Binder design against a CAP domain-containing protein: worked trials

The target is a CAP domain-containing protein from Hyphomicrobiales, and the sequence may be one domain of it.

Target sequence: MMRHILSVAALLAAGTLAACGPTSPEKPAFYVDMSSPGARFDAVSARDMINAYRIKEGLPAVNLDPALTAAAEQESIIVSRRAASTGKVTPDNDLEAKVRAAGYPVGGMRRNVSAGYYTIAEAFSGWRESDQHRRTLLMEDATDMGIAAIHQPRAKYKVYWTLIMARREK

Starting minibinder, the first parent sequence: MEKLTLEQELILDFIDVEEKLIEKAREKYRKKYPDDKSVQKEVERHFEYAKEHRFPSFENDENEDGVLIYERR

Predicted starting complex, target first:
Amino acid sequence: MMRHILSVAALLAAGTLAACGPTSPEKPAFYVDMSSPGARFDAVSARDMINAYRIKEGLPAVNLDPALTAAAEQESIIVSRRAASTGKVTPDNDLEAKVRAAGYPVGGMRRNVSAGYYTIAEAFSGWRESDQHRRTLLMEDATDMGIAAIHQPRAKYKVYWTLIMARREK
Amino acid sequence: MEKLTLEQELILDFIDVEEKLIEKAREKYRKKYPDDKSVQKEVERHFEYAKEHRFPSFENDENEDGVLIYERR
Repeated sequence: MMRHILSVAALLAAGTLAACGPTSPEKPAFYVDMSSPGARFDAVSARDMINAYRIKEGLPAVNLDPALTAAAEQESIIVSRRAASTGKVTPDNDLEAKVRAAGYPVGGMRRNVSAGYYTIAEAFSGWRESDQHRRTLLMEDATDMGIAAIHQPRAKYKVYWTLIMARREK
Repeated sequence: MEKLTLEQELILDFIDVEEKLIEKAREKYRKKYPDDKSVQKEVERHFEYAKEHRFPSFENDENEDGVLIYERR
């Protein structure tokens, strides 16, 4: 008599609920492609990477600052829009004034503007190999940083980066 | 002196270093954490990405405004 029941697929449904583990080793944030749809930039991981290099070079770690990060984001938006409309990658002339207006009391500041890196690992490598950009990473008296990456699909270089290293007045 | 986290150590040992050094670093972490599957998995991911995603410094150019530009091929 018919006692064979098609029930082989029923066992798969119970396993999916157990897959909600708290953590698993994901792709390191440093290799996330910022030109990918839905990519989110991890500024905390970028700070930790920059601080690794600073500590190795005998400098103190810096803090991630919300005002500097917002200013870095706005600059990368401006730079990426200029690149899309003009083809030129041109920094914002008024960045320091805008940072002061945002309430950060600038005692000193350096900036890196870059384009064409898709990951923070690429940007970090490029910055370490350029004397001027390396000096920004290693700003001796910096206490704070801000960093952003903006994906602009209509611009030639796709991903536009701003790093700000700064210290407060006094 | 501040101490590096494991992730910071992996960053410095694998990102943009000579190939012979990434193999040495891989072995270092295998010996240091022989029974830690999570660390071994993280080390292997860093190693494989470092092998596949090495980018020579000669591909970066500064434009007239001091912007560092990476020309992709």

The structures and the binding outcomes here are all computed; they are plausible, but nothing has been measured.

1. Problem: Should Asn63Lys/Leu68Thr/Arg72His go into the affinity-maturation round?
Solution: No; the set is predicted to undermine binding severely, and the parent sequence stands. In the parent, strand residue Leu68 packs on the target's Tyr117, Gly126, Trp127, Ser130 and His133. The Asn63 side chain hydrogen-bonds to the backbone of target Val89, and Arg72 forms a salt bridge with target Glu122. The variant's interface is not modelled reliably, so its new contacts are unknown. One plausible factor is that threonine, smaller and more polar, fills the greasy site of Leu68 less well, but the three mutations cannot be separated.

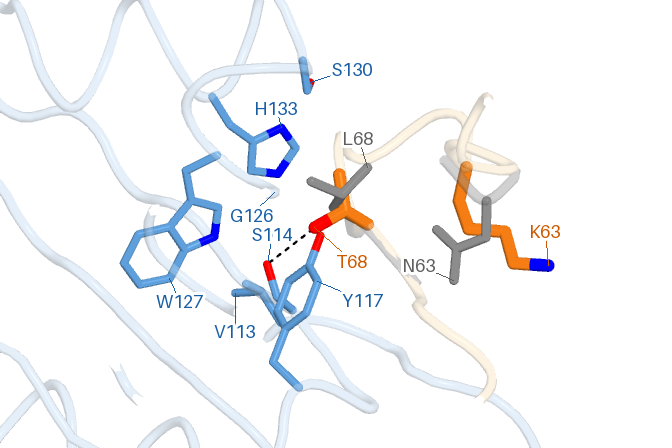
Close-up of Leu68Thr and Asn63Lys, with the old side chains in gray, the new ones in orange and target residues including Val113, Trp127 and His133 in blue. In every panel, a dashed line is a polar contact in that particular model; the text goes by what most predictions agree on, which may be fewer bonds.

2. Problem: Would the Leu4Arg/Pro56Ser/Arg72Leu variant bind the target less well than the parent sequence?
Solution: Yes, less well, by the model's estimate, so the parent is kept. Leu4, in the N-terminal loop, packs on Ala52 and Ile55 of a target helix. Arg72, near the C-terminus, bonds to the backbone of target Gly116, packs on Tyr118 and pairs with Glu122. Pro56 has no steady contact. The new pose is too uncertain to read, but a charged arginine probably suits the nonpolar patch at Ala52 and Ile55 poorly, and leucine cannot form a salt bridge with Glu122. The shares of the blame stay unknown.

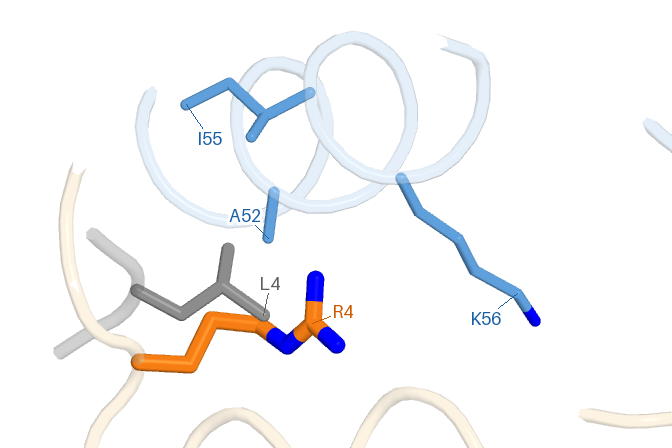
Close-up of Leu4Arg, with target residues Ala52, Ile55 and Lys56.

3. Problem: Is Asp65Glu expected to be affinity-enhancing or affinity-reducing?
Solution: It is expected to be neither, and the parent sequence carries on unchanged. Asp65 sits in the loop between the binder's two strands and packs on target Pro91. Glutamate keeps that contact and adds one with the neighbouring Thr90. Charge is conserved and the side chain is only slightly longer, which probably explains why so little changes.

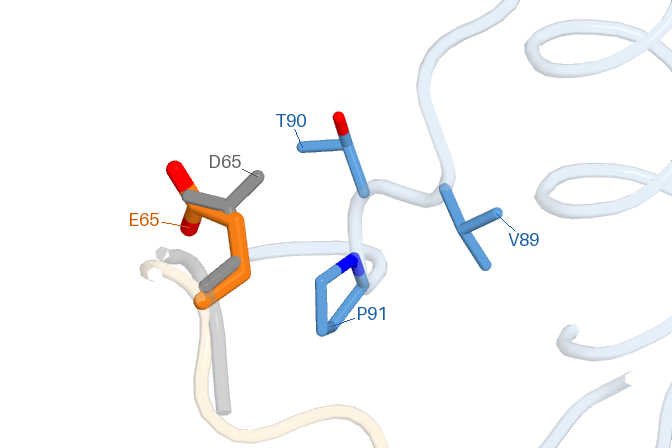
Close-up of Asp65Glu, with target residues Val89, Thr90 and Pro91.

4. Problem: Is binding to the target diminished in the Glu2His/Ile69Phe/Arg72Ala variant?
Solution: No, it is predicted to be undiminished, though not improved either, so the parent remains. His2 makes only slight contact with target Ile55, where Glu2 packs against it. On the strand, Phe69 keeps Ile69's packing on Val89 and Tyr157 and reaches Ala115 too. Ala72 loses every steady contact, but the next residue, Arg73, now packs on Tyr118 and forms the salt bridge with Glu122. That substitute arginine may be why losing Arg72 costs so little here.

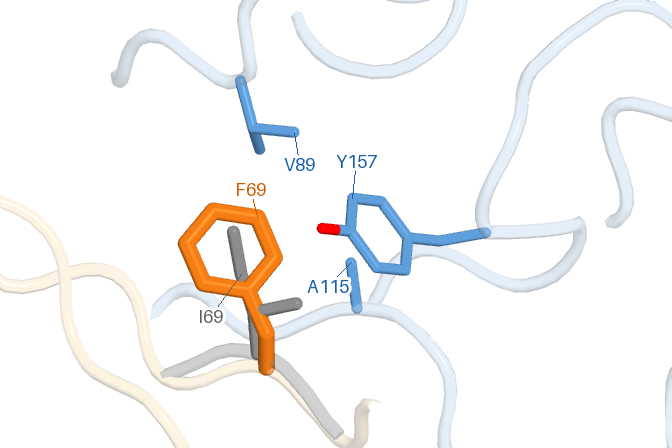
Close-up of Ile69Phe, with target residues Val89, Ala115 and Tyr157.

5. Problem: Which better describes the Leu12Gln/Asp16Leu/Val67Met variant: a stronger binder than the parent sequence, or a weaker one?
Solution: A weaker one, according to the prediction, and the parent is retained. Helix residue Leu12 packs on target Ala52, Tyr53 and Lys56; Gln12 gains a hydrogen bond to the backbone of Met49 but gives up Lys56. Asp16 bonds to Ser125, although it lies near the like-charged Glu129, while Leu16 only grazes Arg128. Met67 holds Val89, Pro91 and Val113 but loses Ser114. The likeliest common thread is lost contact, with no single mutation identifiable as the cause.

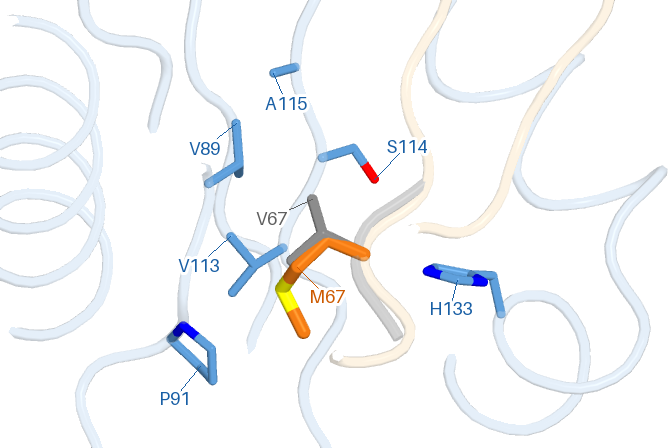
Close-up of Val67Met, with target residues including Val89, Pro91, Val113 and Ser114.

6. Problem: Should Glu7Ile/Leu12Val/Ile15Val go into the affinity-maturation round?
Solution: Optional; binding is predicted to be unaffected, and the parent sequence is not replaced. Val12 keeps all of Leu12's packing on target Ala52, Tyr53 and Lys56. Val15 keeps its backbone hydrogen bond to Arg128 and its packing on Ala121, exchanging Phe30 for Phe124. Position 7 has little contact before or after. Valine is slightly smaller than leucine or isoleucine but just as nonpolar, which probably lets it serve at both sites.

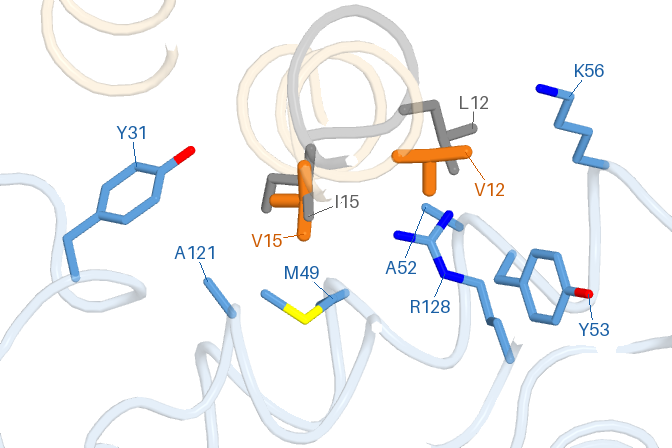
Close-up of Ile15Val and Leu12Val, with target residues including Ala52, Tyr53, Lys56 and Ala121.

7. Problem: Would the Leu4Phe/Asp65Ser/Val67Ser variant bind the target less well than the parent sequence?
Solution: Yes, it is expected to bind less well, and the parent holds its place. Val67, on the second strand, packs on target Val89, Pro91, Val113 and Ser114. Leu4 covers Ala52 and Ile55, and Asp65 touches Pro91. No trustworthy pose exists for the variant, so the new contacts cannot be compared. Small, polar serine is probably a poor substitute for valine on this largely nonpolar surface, though the other two changes may contribute.

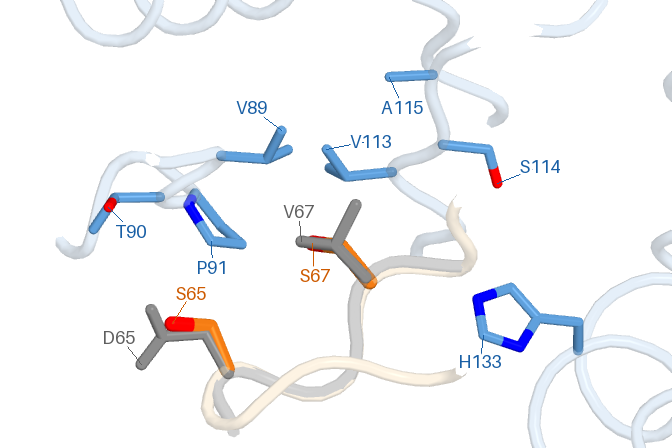
Close-up of Val67Ser and Asp65Ser, with target residues including Val89, Pro91, Val113 and Ser114.

8. Problem: Is Glu7Arg/Glu64Asp/Arg72Glu expected to be affinity-enhancing or affinity-reducing?
Solution: It is expected to be reducing, so the parent sequence goes forward again. Arg72 loses its bond to the Gly116 backbone, its packing on Tyr118 and its salt bridge with target Glu122; Glu72 has no steady contact. Putting a negative charge near Glu122 probably hurts. Arg7 only brushes the target, and position 64 is idle in both versions. Binder Arg45 gains a bond to the Glu26 backbone and packing on Pro28, evidently not enough to compensate.

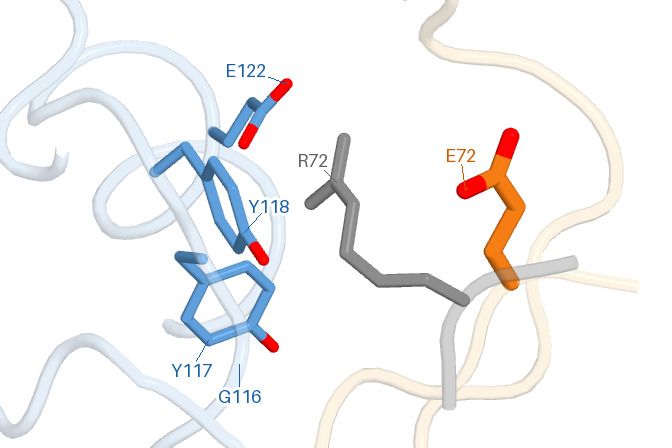
Close-up of Arg72Glu, with target residues Gly116, Tyr117, Tyr118 and Glu122.

9. Problem: Is binding to the target diminished in the Asp65Tyr variant?
Solution: No, it is predicted to be undiminished, at about the parent's level, and the parent stays. Tyr65 packs on target Pro91, as Asp65 does, and also on Thr90. Elsewhere, binder Met1 settles on Gly58. These extra contacts bring no predicted gain, and the contacts do not show why. Like Asp65Glu, this single mutation suggests a loop position that accepts quite different side chains.

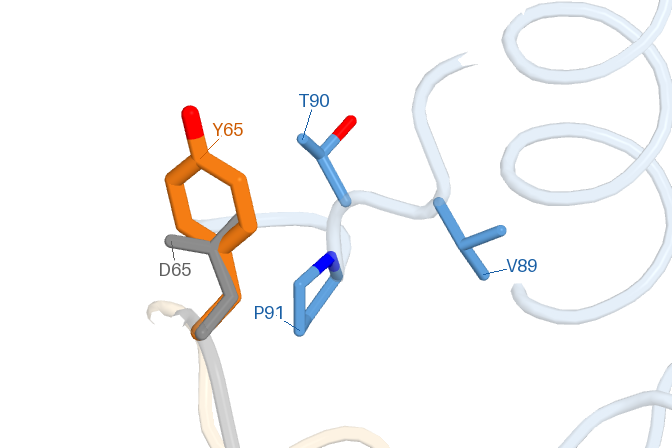
Close-up of Asp65Tyr, with target residues Val89, Thr90 and Pro91.

10. Problem: Which better describes the Pro56Ala/Val67Trp/Glu71Ser variant: a stronger binder than the parent sequence, or a weaker one?
Solution: A weaker one, on the computed evidence, and the parent is kept. Trp67 packs on target Pro91, Arg111 and Val113 but gives up Val89 and Ser114. Nearby, Leu68 loses its backbone pairing with Val113 and Gly66 its backbone bond to His133, though Leu68 now makes a backbone bond to His133. Ser71 nearly loses Tyr157, to which Glu71 hydrogen-bonds. Bulky tryptophan probably disturbs the strand, but Glu71Ser could also matter; position 56 has no steady contact either way.

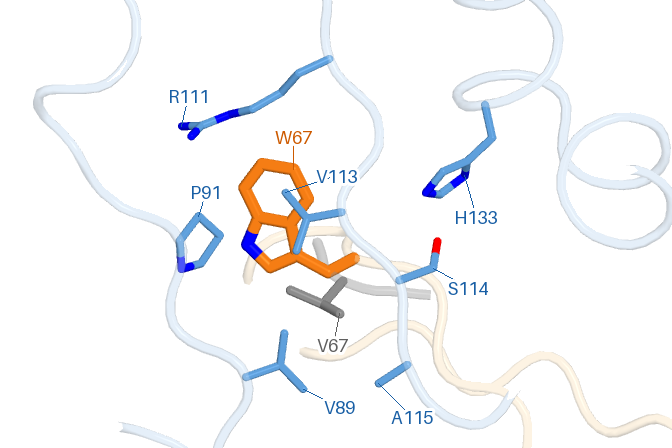
Close-up of Val67Trp, with target residues including Val89, Pro91, Arg111 and Val113.

11. Problem: Should Asp16Gly/Arg45Thr/Ser57Gly go into the affinity-maturation round?
Solution: Yes; the set is predicted to boost binding by a large margin, and this variant becomes the new parent sequence. Gly16, in the loop after the first helix, makes backbone hydrogen bonds to target Ser125 and Arg128, whereas Asp16 bonds to Ser125 and sits near the like-charged Glu129. Thr45 still packs on Pro25, and Gly57 has no steady contact. The small, uncharged glycine may help by allowing close backbone contact, but the mutations arrive together and the credit cannot be assigned.

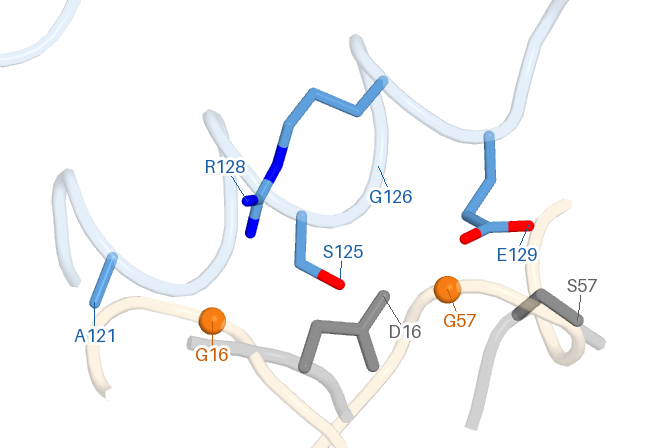
Close-up of Asp16Gly and Ser57Gly, with the old binder laid onto the new pose and target residues including Ser125, Arg128 and Glu129.

12. Problem: Would the Leu12Tyr/Ala50Met/Gly57Tyr variant bind the target less well than the parent sequence?
Solution: Yes, far less well, the model predicts, so the trial 11 sequence remains the parent. Leu12 packs on target Ala52, Tyr53, Lys56 and now Phe124; Tyr12 keeps only Tyr53 and Lys56. Binder Phe55 also loses Ser125, while His46 gains a hydrogen bond to Tyr31. Positions 50 and 57 show no real change in contact. Tyrosine is probably too large and too polar for the site leucine fills, though its companions are not cleared.

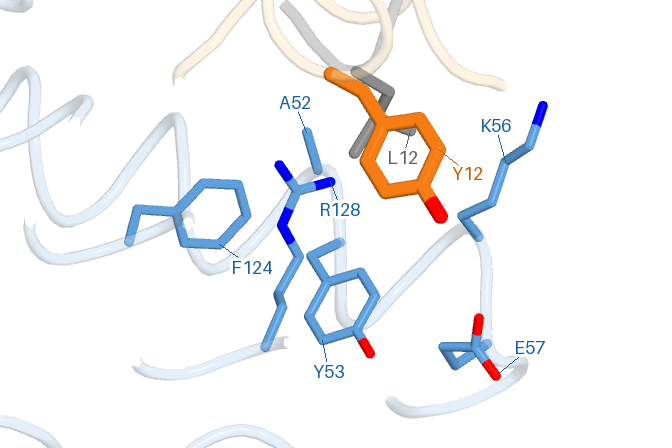
Close-up of Leu12Tyr, with target residues including Ala52, Tyr53, Lys56 and Phe124.

13. Problem: Is Ile11Leu/Gly66Val/Arg72Gln expected to be affinity-enhancing or affinity-reducing?
Solution: It is expected to be reducing, and the parent does not change. Leu11 packs on target Phe30 and Met49 just as Ile11 does. Gly66 trades its backbone bond to His133 for backbone pairing with Val113 once it becomes valine. Gln72 loses all of Arg72's contacts, Asn60 loses Tyr117 and Asp65 loses Pro91, while Phe58 gains Glu129 and Ser130. Uncharged glutamine cannot replace the salt bridge with Glu122, a probable part of the cost.

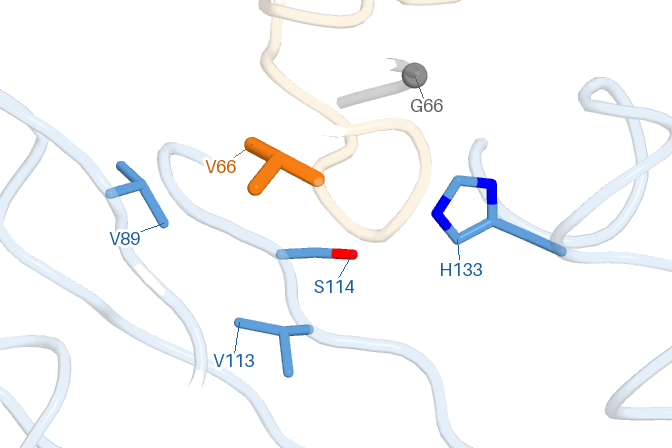
Close-up of Gly66Val, with the old binder laid onto the new pose and target residues Val89, Val113, Ser114 and His133.

14. Problem: Is binding to the target diminished in the Gly16Phe/Val17Ile/Asn63Gln variant?
Solution: Yes, it is predicted to be greatly diminished, and the parent is retained. Phe16 loses both of Gly16's backbone bonds, to target Ser125 and Arg128, and merely skims those residues. Ile17 has only marginal contact, like Val17, and Gln63 keeps the bond to the Val89 backbone. The whole pose shifts: Phe55 leaves Ser125 and Val67 leaves Ser114. A large ring in place of glycine probably crowds this tight spot, but the trial does not isolate it.

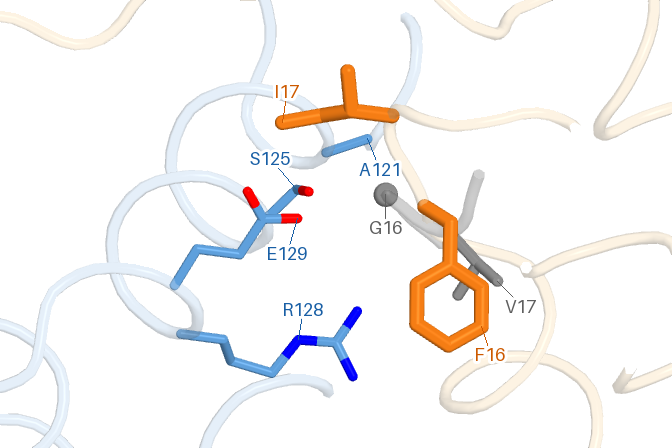
Close-up of Gly16Phe and Val17Ile, with target residues Ala121, Ser125, Arg128 and Glu129.

15. Problem: Which better describes the His53Gln variant: a stronger binder than the parent sequence, or a weaker one?
Solution: A stronger binder, the prediction says, by a clear margin, and it becomes the new parent. Position 53 lies in the loop after the third helix. Gln53 keeps His53's packing on target Tyr31 and adds a hydrogen bond to Thr119, the likeliest source of the gain, since this is the only mutation. Around it, Ile11 reaches Ala52, Thr45 reaches Pro28 and His46 reaches Phe30, while Gly16 loses its bond to Ser125.

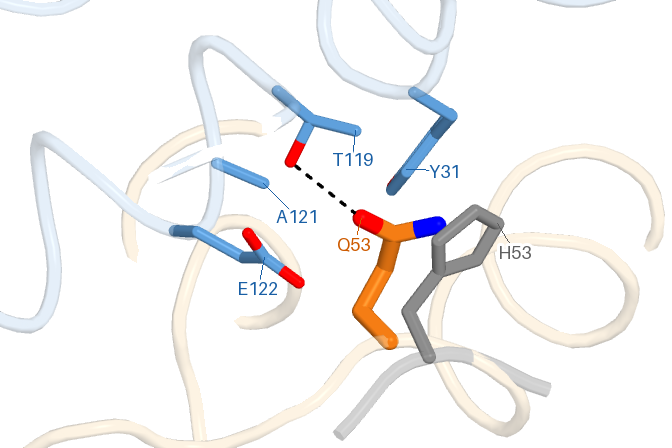
Close-up of His53Gln, with target residues Tyr31, Thr119, Ala121 and Glu122.

16. Problem: Should His46Met/Glu48Lys/Asn60Ser go into the affinity-maturation round?
Solution: Optional; binding is predicted to be essentially unaffected, and the trial 15 sequence stays as parent. Met46 keeps only a trace of His46's contact with target Tyr31, losing the hydrogen bond there and the packing on Phe30. Position 48 matters little in either form. Ser60 keeps the bond to Tyr117 without the packing. Glu62 meanwhile bonds to Ser130 and His133 and packs on His133, which may offset the losses.

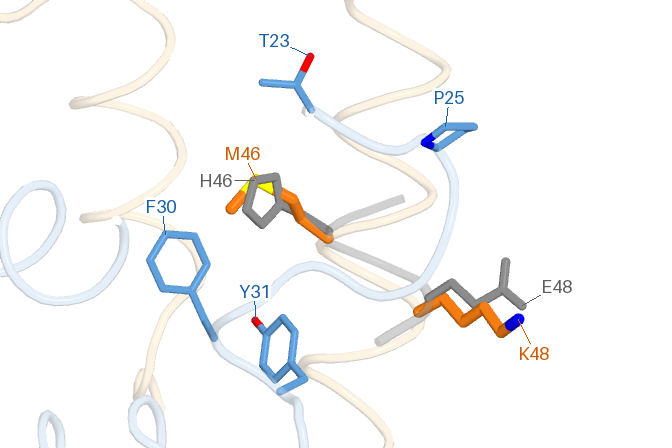
Close-up of His46Met and Glu48Lys, with target residues Thr23, Pro25, Phe30 and Tyr31.

17. Problem: Would the Leu68Gly variant bind the target less well than the parent sequence?
Solution: Yes, less well, in the model's judgment, and the parent is kept. Gly68 preserves the backbone pairing with target Val113 and Ala115, but the packing of Leu68 on Gly126, Trp127, Ser130 and His133 vanishes. Gly16 regains its backbone bond to Ser125, without rescuing the variant. Because this mutation stands alone, the loss probably reflects the missing nonpolar side chain itself.

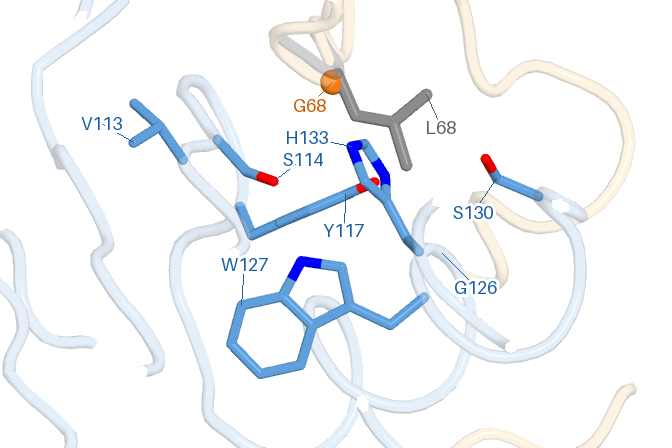
Close-up of Leu68Gly, with target residues including Val113, Gly126, Trp127 and His133.

18. Problem: Is Gln8Trp/Ile11Gln/Ala50Met expected to be affinity-enhancing or affinity-reducing?
Solution: It is expected to be strongly reducing, so the parent sequence stands. Trp8 packs on target Phe30, Asp48, Met49 and Ala52, where Gln8 touches only Ala52. Gln11, however, all but loses the packing Ile11 has on Phe30, Met49 and Ala52. Met50 still packs on Tyr31. Ile15 leaves Tyr31, Gly16 its bond to Arg128 and Thr45 its place on Pro25. A polar side chain at nonpolar position 11 is a probable cause, though not a proven one.

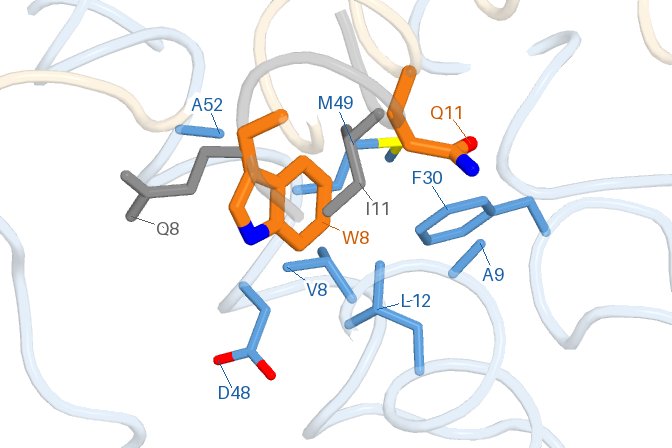
Close-up of Gln8Trp and Ile11Gln, with target residues including Phe30, Asp48, Met49 and Ala52.

The best design overall is the trial 15 sequence, which carries Asp16Gly/Arg45Thr/Ser57Gly/His53Gln and is predicted to bind far better than the starting minibinder.

Final sequence: MEKLTLEQELILDFIGVEEKLIEKAREKYRKKYPDDKSVQKEVETHFEYAKEQRFPGFENDENEDGVLIYERR

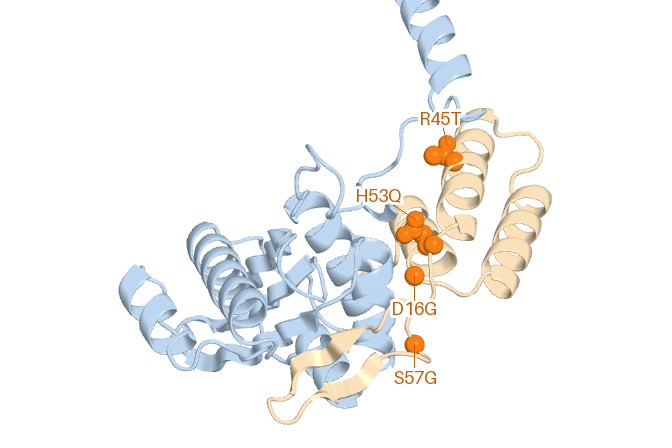
The whole final complex, with the target in pale blue, the binder in pale orange and the side chains that differ from the start as orange spheres.

What this target wants from a binder

The predictions favor a nonpolar first helix against the target's Phe30, Met49, Ala52 and Tyr53. Position 12 takes leucine or valine, while glutamine and tyrosine appear only in weaker sets. Position 11 seems to want a nonpolar side chain, and position 15 accepts isoleucine or valine. Position 16 looks best as glycine; leucine and phenylalanine there both accompany losses, though never alone.

On the second strand, Leu68 is the firmest lesson: removing its side chain alone weakens predicted binding even with the backbone pairing intact. Val67 appears well fitted to Val89, Pro91, Val113 and Ser114, since methionine, serine and tryptophan all occur in weaker variants, always with company. Position 69 can be isoleucine or phenylalanine.

Near target Glu122, a positive charge is the sensible choice. Leucine, glutamate, glutamine and histidine at position 72 all coincide with losses, and alanine is tolerated where Arg73 takes over the salt bridge. At position 53, glutamine beats histidine, probably through its bond to Thr119. Position 65 is permissive, accepting aspartate, glutamate or tyrosine.

The predictions advise against polar or charged side chains on the nonpolar patches, bulk at position 16 and negative charge beside Glu122. Methionine at position 50 also deserves caution: it appears in two much weaker sets, but its own contacts barely change, so its role is unresolved.